The target is an SseB protein N-terminal domain-containing protein from Streptomyces, possibly a single domain of it: MGELARREAANDGAQWVAAAHTDPEQVWREWNQPLAVALVPAGREWDAVAMPYARWQAVEWDMGSGAWINTPVLADETTGQVYLFVPVGTAKNWSEPGTTALGEGSWLVVSKPGGRFRRAVGAWIQPPGLMTRLTDPDQLRASLRHTADCQEDSQ

The starting design is a 63-residue minibinder: MKTEEEIKALLKLAEGERGIKLSDSEAEAGTAIAVSNVENFGVDPDEAVQIALDAVEELRREQ

In silico complex, binder last:
């Protein structure tokens, strides 16, 4: 991939994130501050489902690589959580144990996609881009239930 | 919000206790991180502020 194409892909990812905010320019202003993290709301363009990193690893393996193509995955070392991005409305009736569903009223701290440095907060395990699609909530729920018994013995 | 105002006050006290000084933008970022921990995951506000200060210092080093 050429240098210009990498810059365009990173810019498309940043636009996807900023579009979640009612004022996308605010997101860009926050990313332009020295620490380069921004607040974006859940509940407008997507909901989020958060789970501990180990839980996400089990689900990621179970669902297979095809399920994760172009789906954003955000990590936050301060909480030990991984955020998956799901359709708006998913959080309303979400009740899967060991996970936290975030919809309207909730906010995520995010780094700008395409950064070169590991970030302590809001780091993209898999950044969004032009072809971004959301994680399928029915497949995610099924995988969480399927892998639940496997997780309890690894504590 | 009431949680945000409480977090800002706790962050300022913790900043003084550590003997560090945050710029306005760093304090805003720290507040956002702490509020996220409290509101999304129920972390104790005092603990969330300490996590936020650690995160801000790490973000400084990443620049």
């Amino acid at each position: 991939m050429g240098e210009l194409a990498r810059r365009e892909a990173a810019n498309d990812g940043a636009q996807w994130v900023a579009a979640a905010h009612t004022d996308p320019e605010q997101v860009w202003r926050e990313w332009n501050q020295p620490l380069a993290v921004a607040l974006v709301p859940a509940g407008r363009e997507w909901d989020a489902v958060a789970m501990p990193y180990a839980r996400w690893q089990a689900v990621e393996w179970d669902m297979g690589s095809g399920a994760w193509i172009n789906t954003p995955v955000l990590a936050d070392e301060t909480t030990g959580q991984v955020y998956l991005f799901v359709p708006v409305g998913t959080a309303k009736n979400w009740s899967e144990p060991g996970t936290t569903a975030l919809g309207e009223g909730s906010w995520l701290v995010v780094s700008k996609p395409g950064g070169r440095f590991r970030r302590a907060v809001g780091a993209w395990i898999q950044p969004p881009g032009l072809m971004t699609r959301l994680t399928d909530p029915d497949q995610l729920r099924a995988s969480l239930r399927h892998t639940a018994d496997c997780q309890e013995d690894s504590q | 919000m009431k949680t945000e105002e409480e977090i800002k006050a706790l962050l300022k006290l913790a900043e003084g206790e550590r003997g560090i000084k945050l710029s306005d933008s760093e304090a805003e970022a720290g507040t956002a991180i702490a509020v996220s921990n409290v509101e999304n995951f129920g972390v104790d506000p005092d603990e969330a502020v300490q996590i936020a200060l650690d995160a801000v210092e790490e973000l400084r080093r990443e620049q």

The site combines target strands, bearing Leu39, Tyr83, Trp107 and Val109, with loops around Leu35, Thr78 and Arg119. The binder lays its second helix across the strands and nearby loops, while its third helix and tail meet loop residues. All structures and effects described here come from computation, not from experiment. Each round makes one replacement in the working design, meaning the best design so far, and is compared with it.

## Round 1: A55Q

Binder Ala55, in helix 3, grazes target Thr78. Per the model, binding after A55Q moves sharply downward. No reliable bound arrangement emerges, perhaps because a space that suits a methyl group cannot take a long polar side chain.

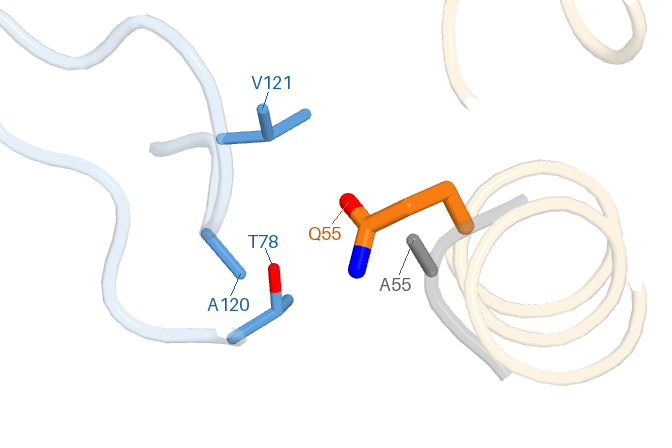
A55Q, with the old side chain in gray, the new one in orange, and target Thr78, Ala120 and Val121 in blue. The close-ups each come from a single predicted structure, whose polar contacts are dashed; a bond that most other predictions lack is treated as absent in the text.

## Round 2: E26S

Binder Glu26, in helix 2, rests against target Leu35. What is modeled here is E26S, and it appears to leave binding essentially unaffected. Serine only brushes that leucine, while binder Asn37 settles against target Thr79, possibly offsetting the loss. The working design keeps Glu26.

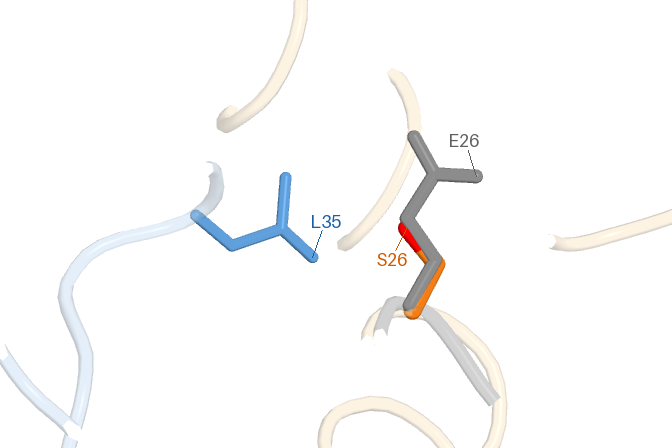
E26S beside target Leu35.

## Round 3: I33S

Binder Ile33, in helix 2, sits against target Val109 and Val121. Should I33S be adopted, the target is expected to be held far more weakly. The variant has no dependable placement. Small, polar serine probably cannot cover the two valines as a branched hydrocarbon does.

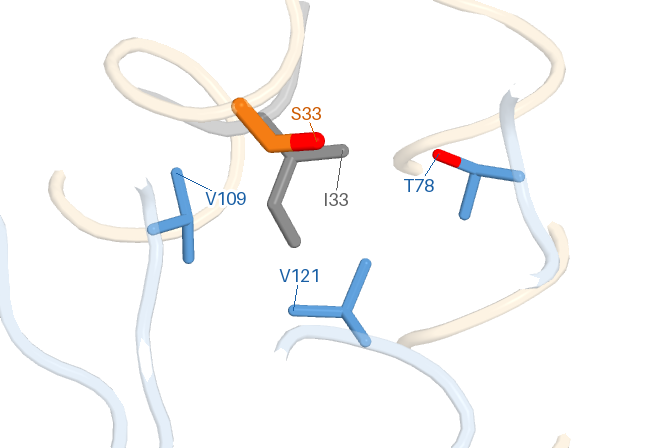
I33S laid onto the earlier design's pose, with target Thr78, Val109 and Val121.

## Round 4: E62D

Binder Glu62, in helix 3, lies along target Arg119, forms a salt bridge with it and hydrogen-bonds to the backbone of target Ala120. E62D is predicted to disfavor binding. Aspartate merely skims target Phe117, Arg118 and Arg119. It keeps the charge but is one methylene shorter, so reach seems to matter.

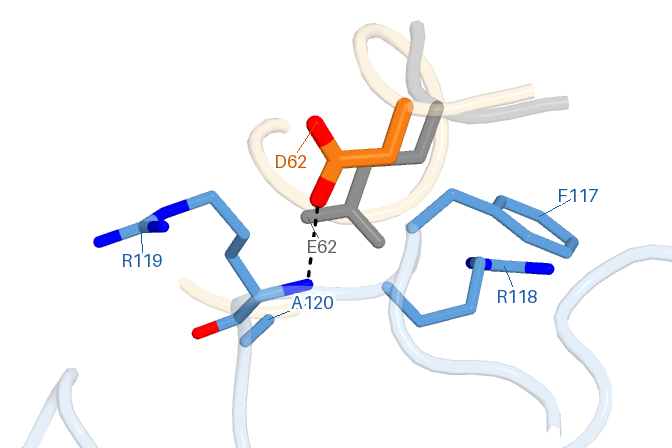
E62D with target Phe117, Arg118, Arg119 and Ala120.

## Round 5: E58Y

Binder Glu58, in helix 3, contacts target Ala120. Variant E58Y shows a large loss in computed affinity. Tyrosine keeps that contact, but binder Glu62 loses its hydrogen bond to the same alanine's backbone. A ring may fit poorly beside this loop, or the negative charge may matter near the target's arginines.

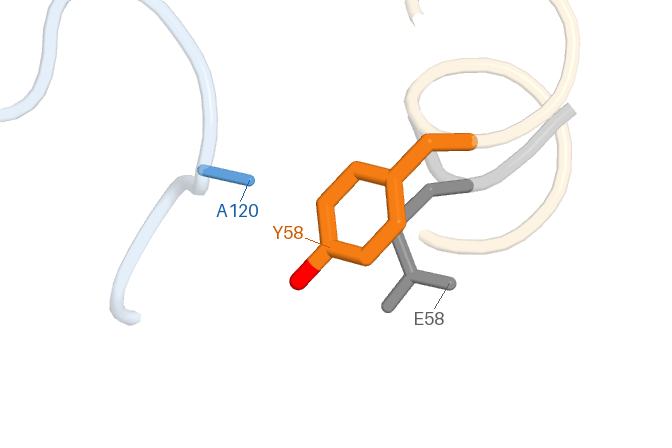
E58Y beside target Ala120.

## Round 6: F41T

Binder Phe41, in helix 2, nestles among target Ala50, Thr79, Gln81, Tyr83 and Thr100. Modeled binding after F41T falls steeply. No convincing complex results, and threonine is probably too small to fill the space the ring occupies.

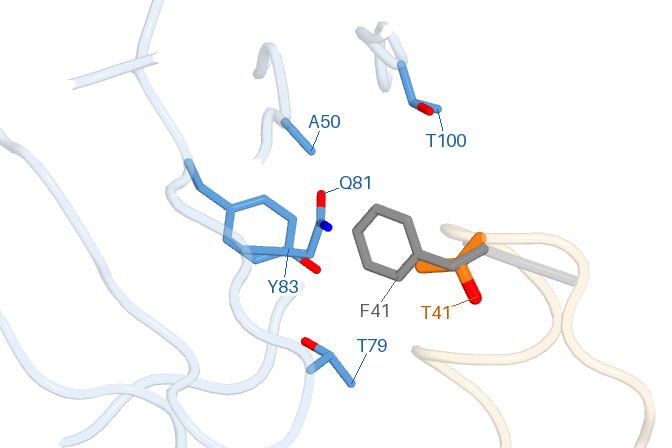
F41T among target Ala50, Thr79, Gln81, Tyr83 and Thr100.

## Round 7: Q63W

Gln63, at the binder's tail, touches target Pro34 and hydrogen-bonds to its backbone. When Q63W is modeled, it appears to impair binding severely. Tryptophan only grazes target Arg116. Binder Glu62 loses its hold on target Arg119 and Ala120 and pairs with target Arg118 instead, while binder Leu59 gains contact with target Ala120. The bulky ring seems to disturb how this end meets the loop.

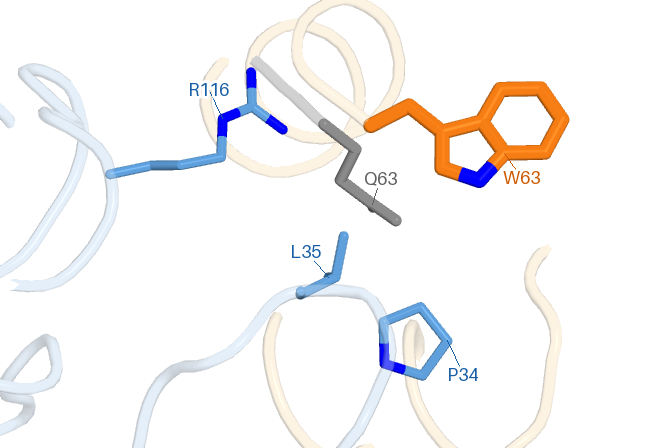
Q63W with target Pro34, Leu35 and Arg116.

## Round 8: N37V

Binder Asn37, in helix 2, lightly touches target Thr78 and Thr79. With N37V, the target is expected to be held much more weakly. The model cannot place the variant with confidence. A polar amide may suit these hydroxyl-bearing neighbors better than a hydrocarbon does.

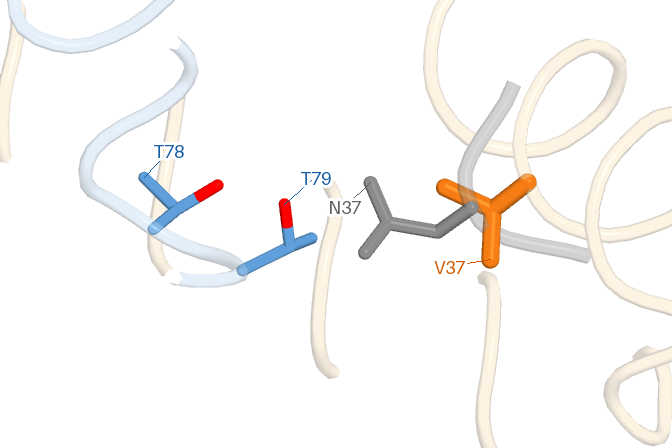
N37V near target Thr78 and Thr79.

## Round 9: R60F

Binder Arg60, in helix 3, makes only glancing contact with target Leu35. In the prediction, R60F strongly disfavors binding. The bound arrangement becomes uncertain, and so slight an original contact does not explain why.

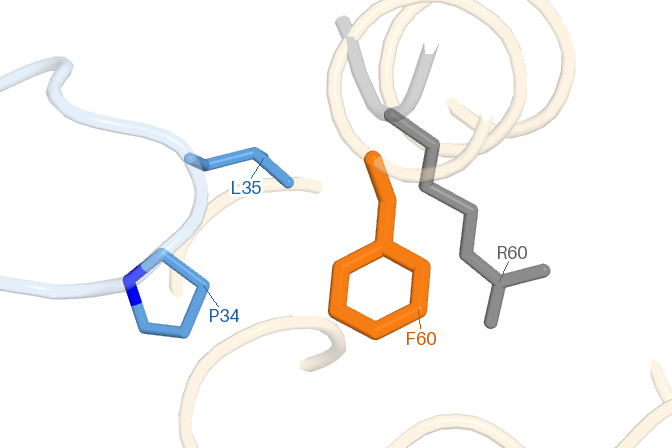
R60F near target Pro34 and Leu35.

## Round 10: N37L

Binder Asn37, at the edge of target Thr78 and Thr79, now becomes leucine. Variant N37L shows a large loss in predicted affinity. No trustworthy complex is found. Leucine suits helices better than valine, so lost polarity is the likelier shared cause.

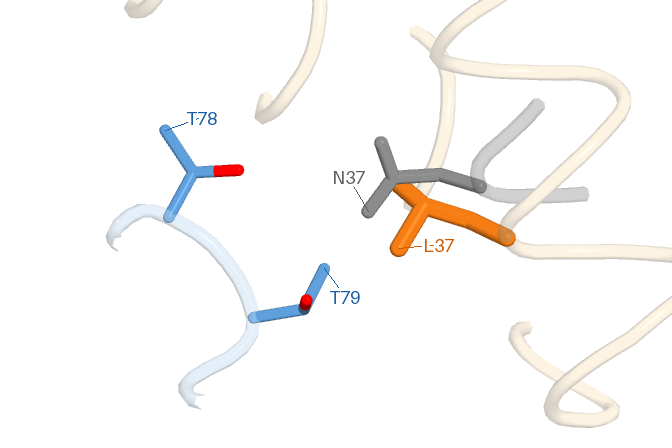
N37L near target Thr78 and Thr79.

## Round 11: E58H

Histidine replaces binder Glu58, which rests on target Ala120. Per the model, binding after E58H drops a long way. The alanine contact persists, so contacts alone do not account for this. Like tyrosine, histidine adds a ring and removes a negative charge, and either could be responsible.

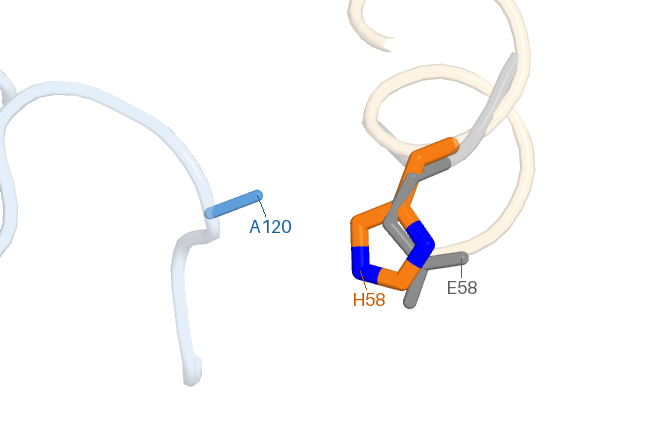
E58H beside target Ala120.

## Round 12: E26W

Tryptophan replaces binder Glu26 against target Leu35. As modeled, E26W appears to impair binding greatly. The binder finds no well-defined position. Since serine is tolerated here, excess bulk is a likelier cause than lost charge.

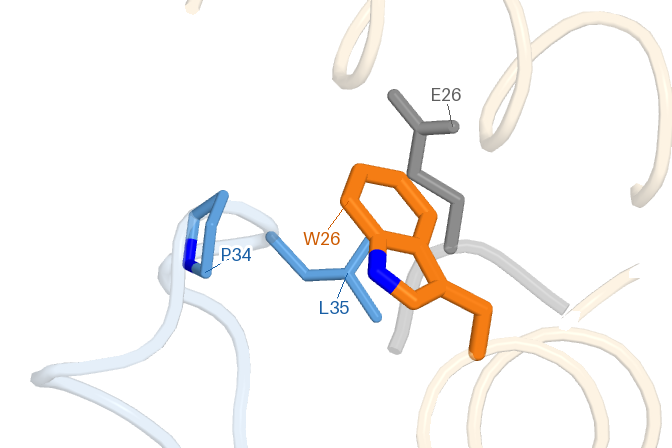
E26W with target Pro34 and Leu35.

## Round 13: A32M

Binder Ala32, in helix 2, contacts target Leu39. Should A32M be adopted, the target is expected to be held more tightly. Methionine keeps that contact and reaches target Glu30, Val37 and Ala38, while binder Ala29 now meets target Leu35. The flexible, nonpolar chain probably fills space that alanine leaves empty. A32M enters the working design.

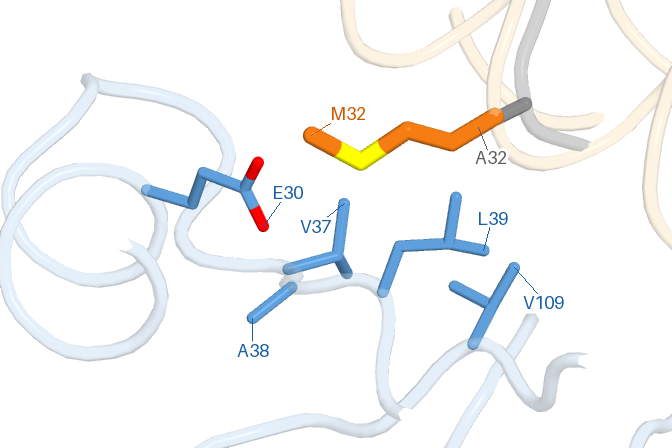
A32M with target Glu30, Val37, Ala38, Leu39 and Val109.

## Round 14: N40I

Binder Asn40, in helix 2, leans on target Leu102 and hydrogen-bonds to the backbone of target Trp107. N40I is computed to disfavor binding heavily. No reliable complex remains. Isoleucine's side chain cannot form that bond and may leave a buried backbone group without a partner.

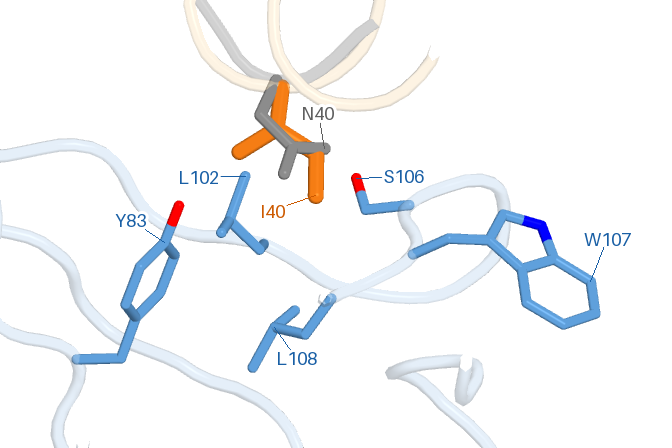
N40I laid onto the earlier design's pose, with target Tyr83, Leu102 and Trp107.

## Round 15: N37L

With Met32 in place, binder Asn37 brushes target Asp76 and Thr79. On this background, variant N37L shows a large loss in modeled affinity. Its placement is again uncertain, which supports the inference that this polar patch needs a polar partner.

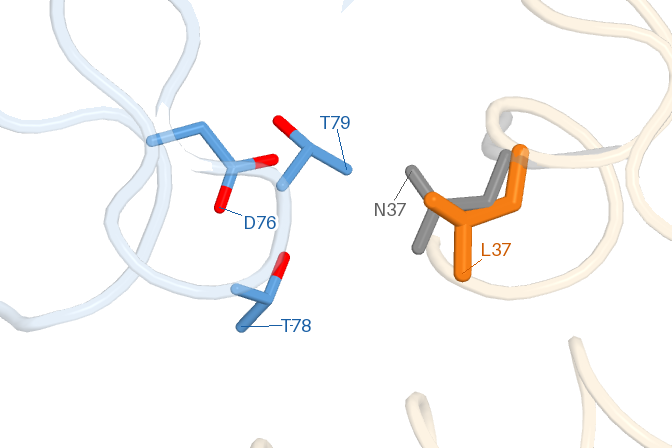
N37L with target Asp76, Thr78 and Thr79.

## Round 16: S36W

Binder Ser36, in helix 2, hydrogen-bonds to the backbone of target Trp107. Predicted binding after S36W moves far downward. The model settles on no clear arrangement. Tryptophan removes the hydroxyl and probably cannot fit where helix and strand approach so closely.

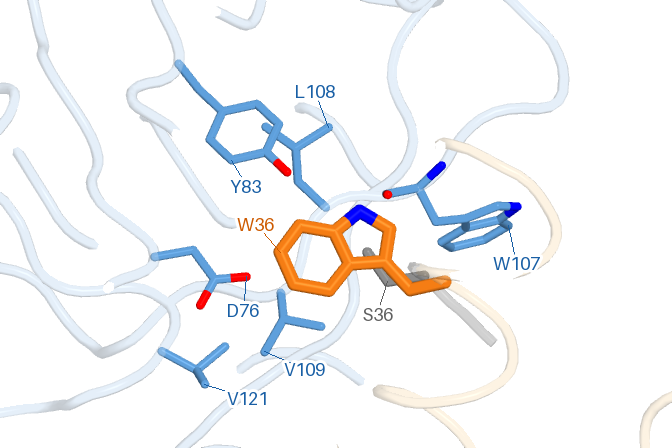
S36W among target Asp76, Tyr83, Trp107, Leu108, Val109 and Val121.

## Round 17: V35F

Binder Val35, in helix 2, has no lasting contact with the target. What is modeled is V35F, and it appears to enhance binding. Phenylalanine reaches target Leu39 and Trp107, and binder Gln63 gains contact with target Leu35. The ring likely covers a hydrophobic surface beyond valine's reach. V35F joins A32M in the working design.

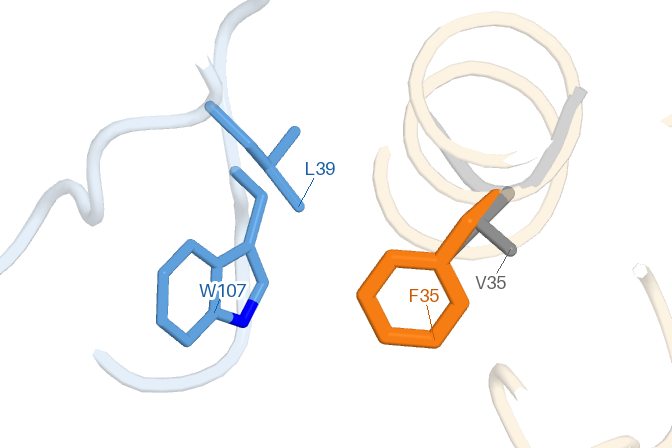
V35F with target Leu39 and Trp107.

## Round 18: E39R

Binder Glu39, in helix 2, skims target Gly105 and Ser106. With E39R, the target is expected to be held more tightly. Arginine lies against target Gly105 and hydrogen-bonds to its backbone, though binder Val56 loses contact with target Leu35. Arginine can donate a hydrogen bond to a backbone carbonyl, as glutamate cannot, which may explain the gain. E39R is kept.

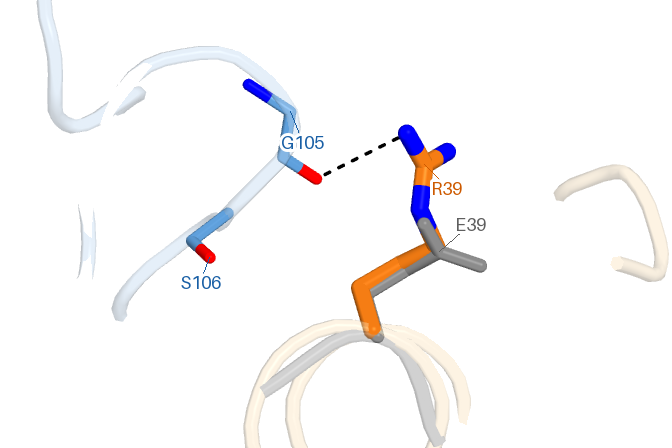
E39R with target Gly105 and Ser106.

## What the target asks of a binder

The best design overall carries A32M, V35F and E39R: MKTEEEIKALLKLAEGERGIKLSDSEAEAGTMIAFSNVRNFGVDPDEAVQIALDAVEELRREQ

It is predicted to bind far better than the starting design, and its interface is modeled with confidence.

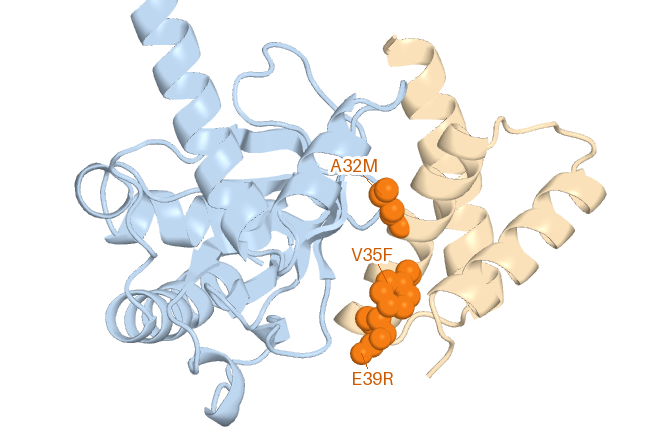
The whole final complex, with the target in pale blue, the binder in pale orange, and the side chains changed by A32M, V35F and E39R as orange spheres.

The predictions favor an interface carried mainly by binder helix 2. Its nonpolar side chains need enough size to reach their partners: Met32 at target Val37 to Leu39, Ile33 at target Val109 and Val121, Phe35 at target Leu39 and Trp107, and Phe41 beside target Tyr83. Among them, binder Ser36 and Asn40 hydrogen-bond to the backbone of target Trp107, and binder Arg39 to that of target Gly105. Binder Asn37 is preferred over valine or leucine despite its faint contacts.

On binder helix 3 and the tail, the predictions favor keeping a small Ala55, along with Glu58, Arg60 and Gln63, and a full-length glutamate at 62 to reach target Arg119. They argue against small polar residues at binder positions 33 and 41, branched hydrocarbons at 37 and 40, tryptophan at 26, 36 and 63, and rings at 58 and 60. Added bulk appears useful only where there is room for it and existing hydrogen bonds to the target's strands survive.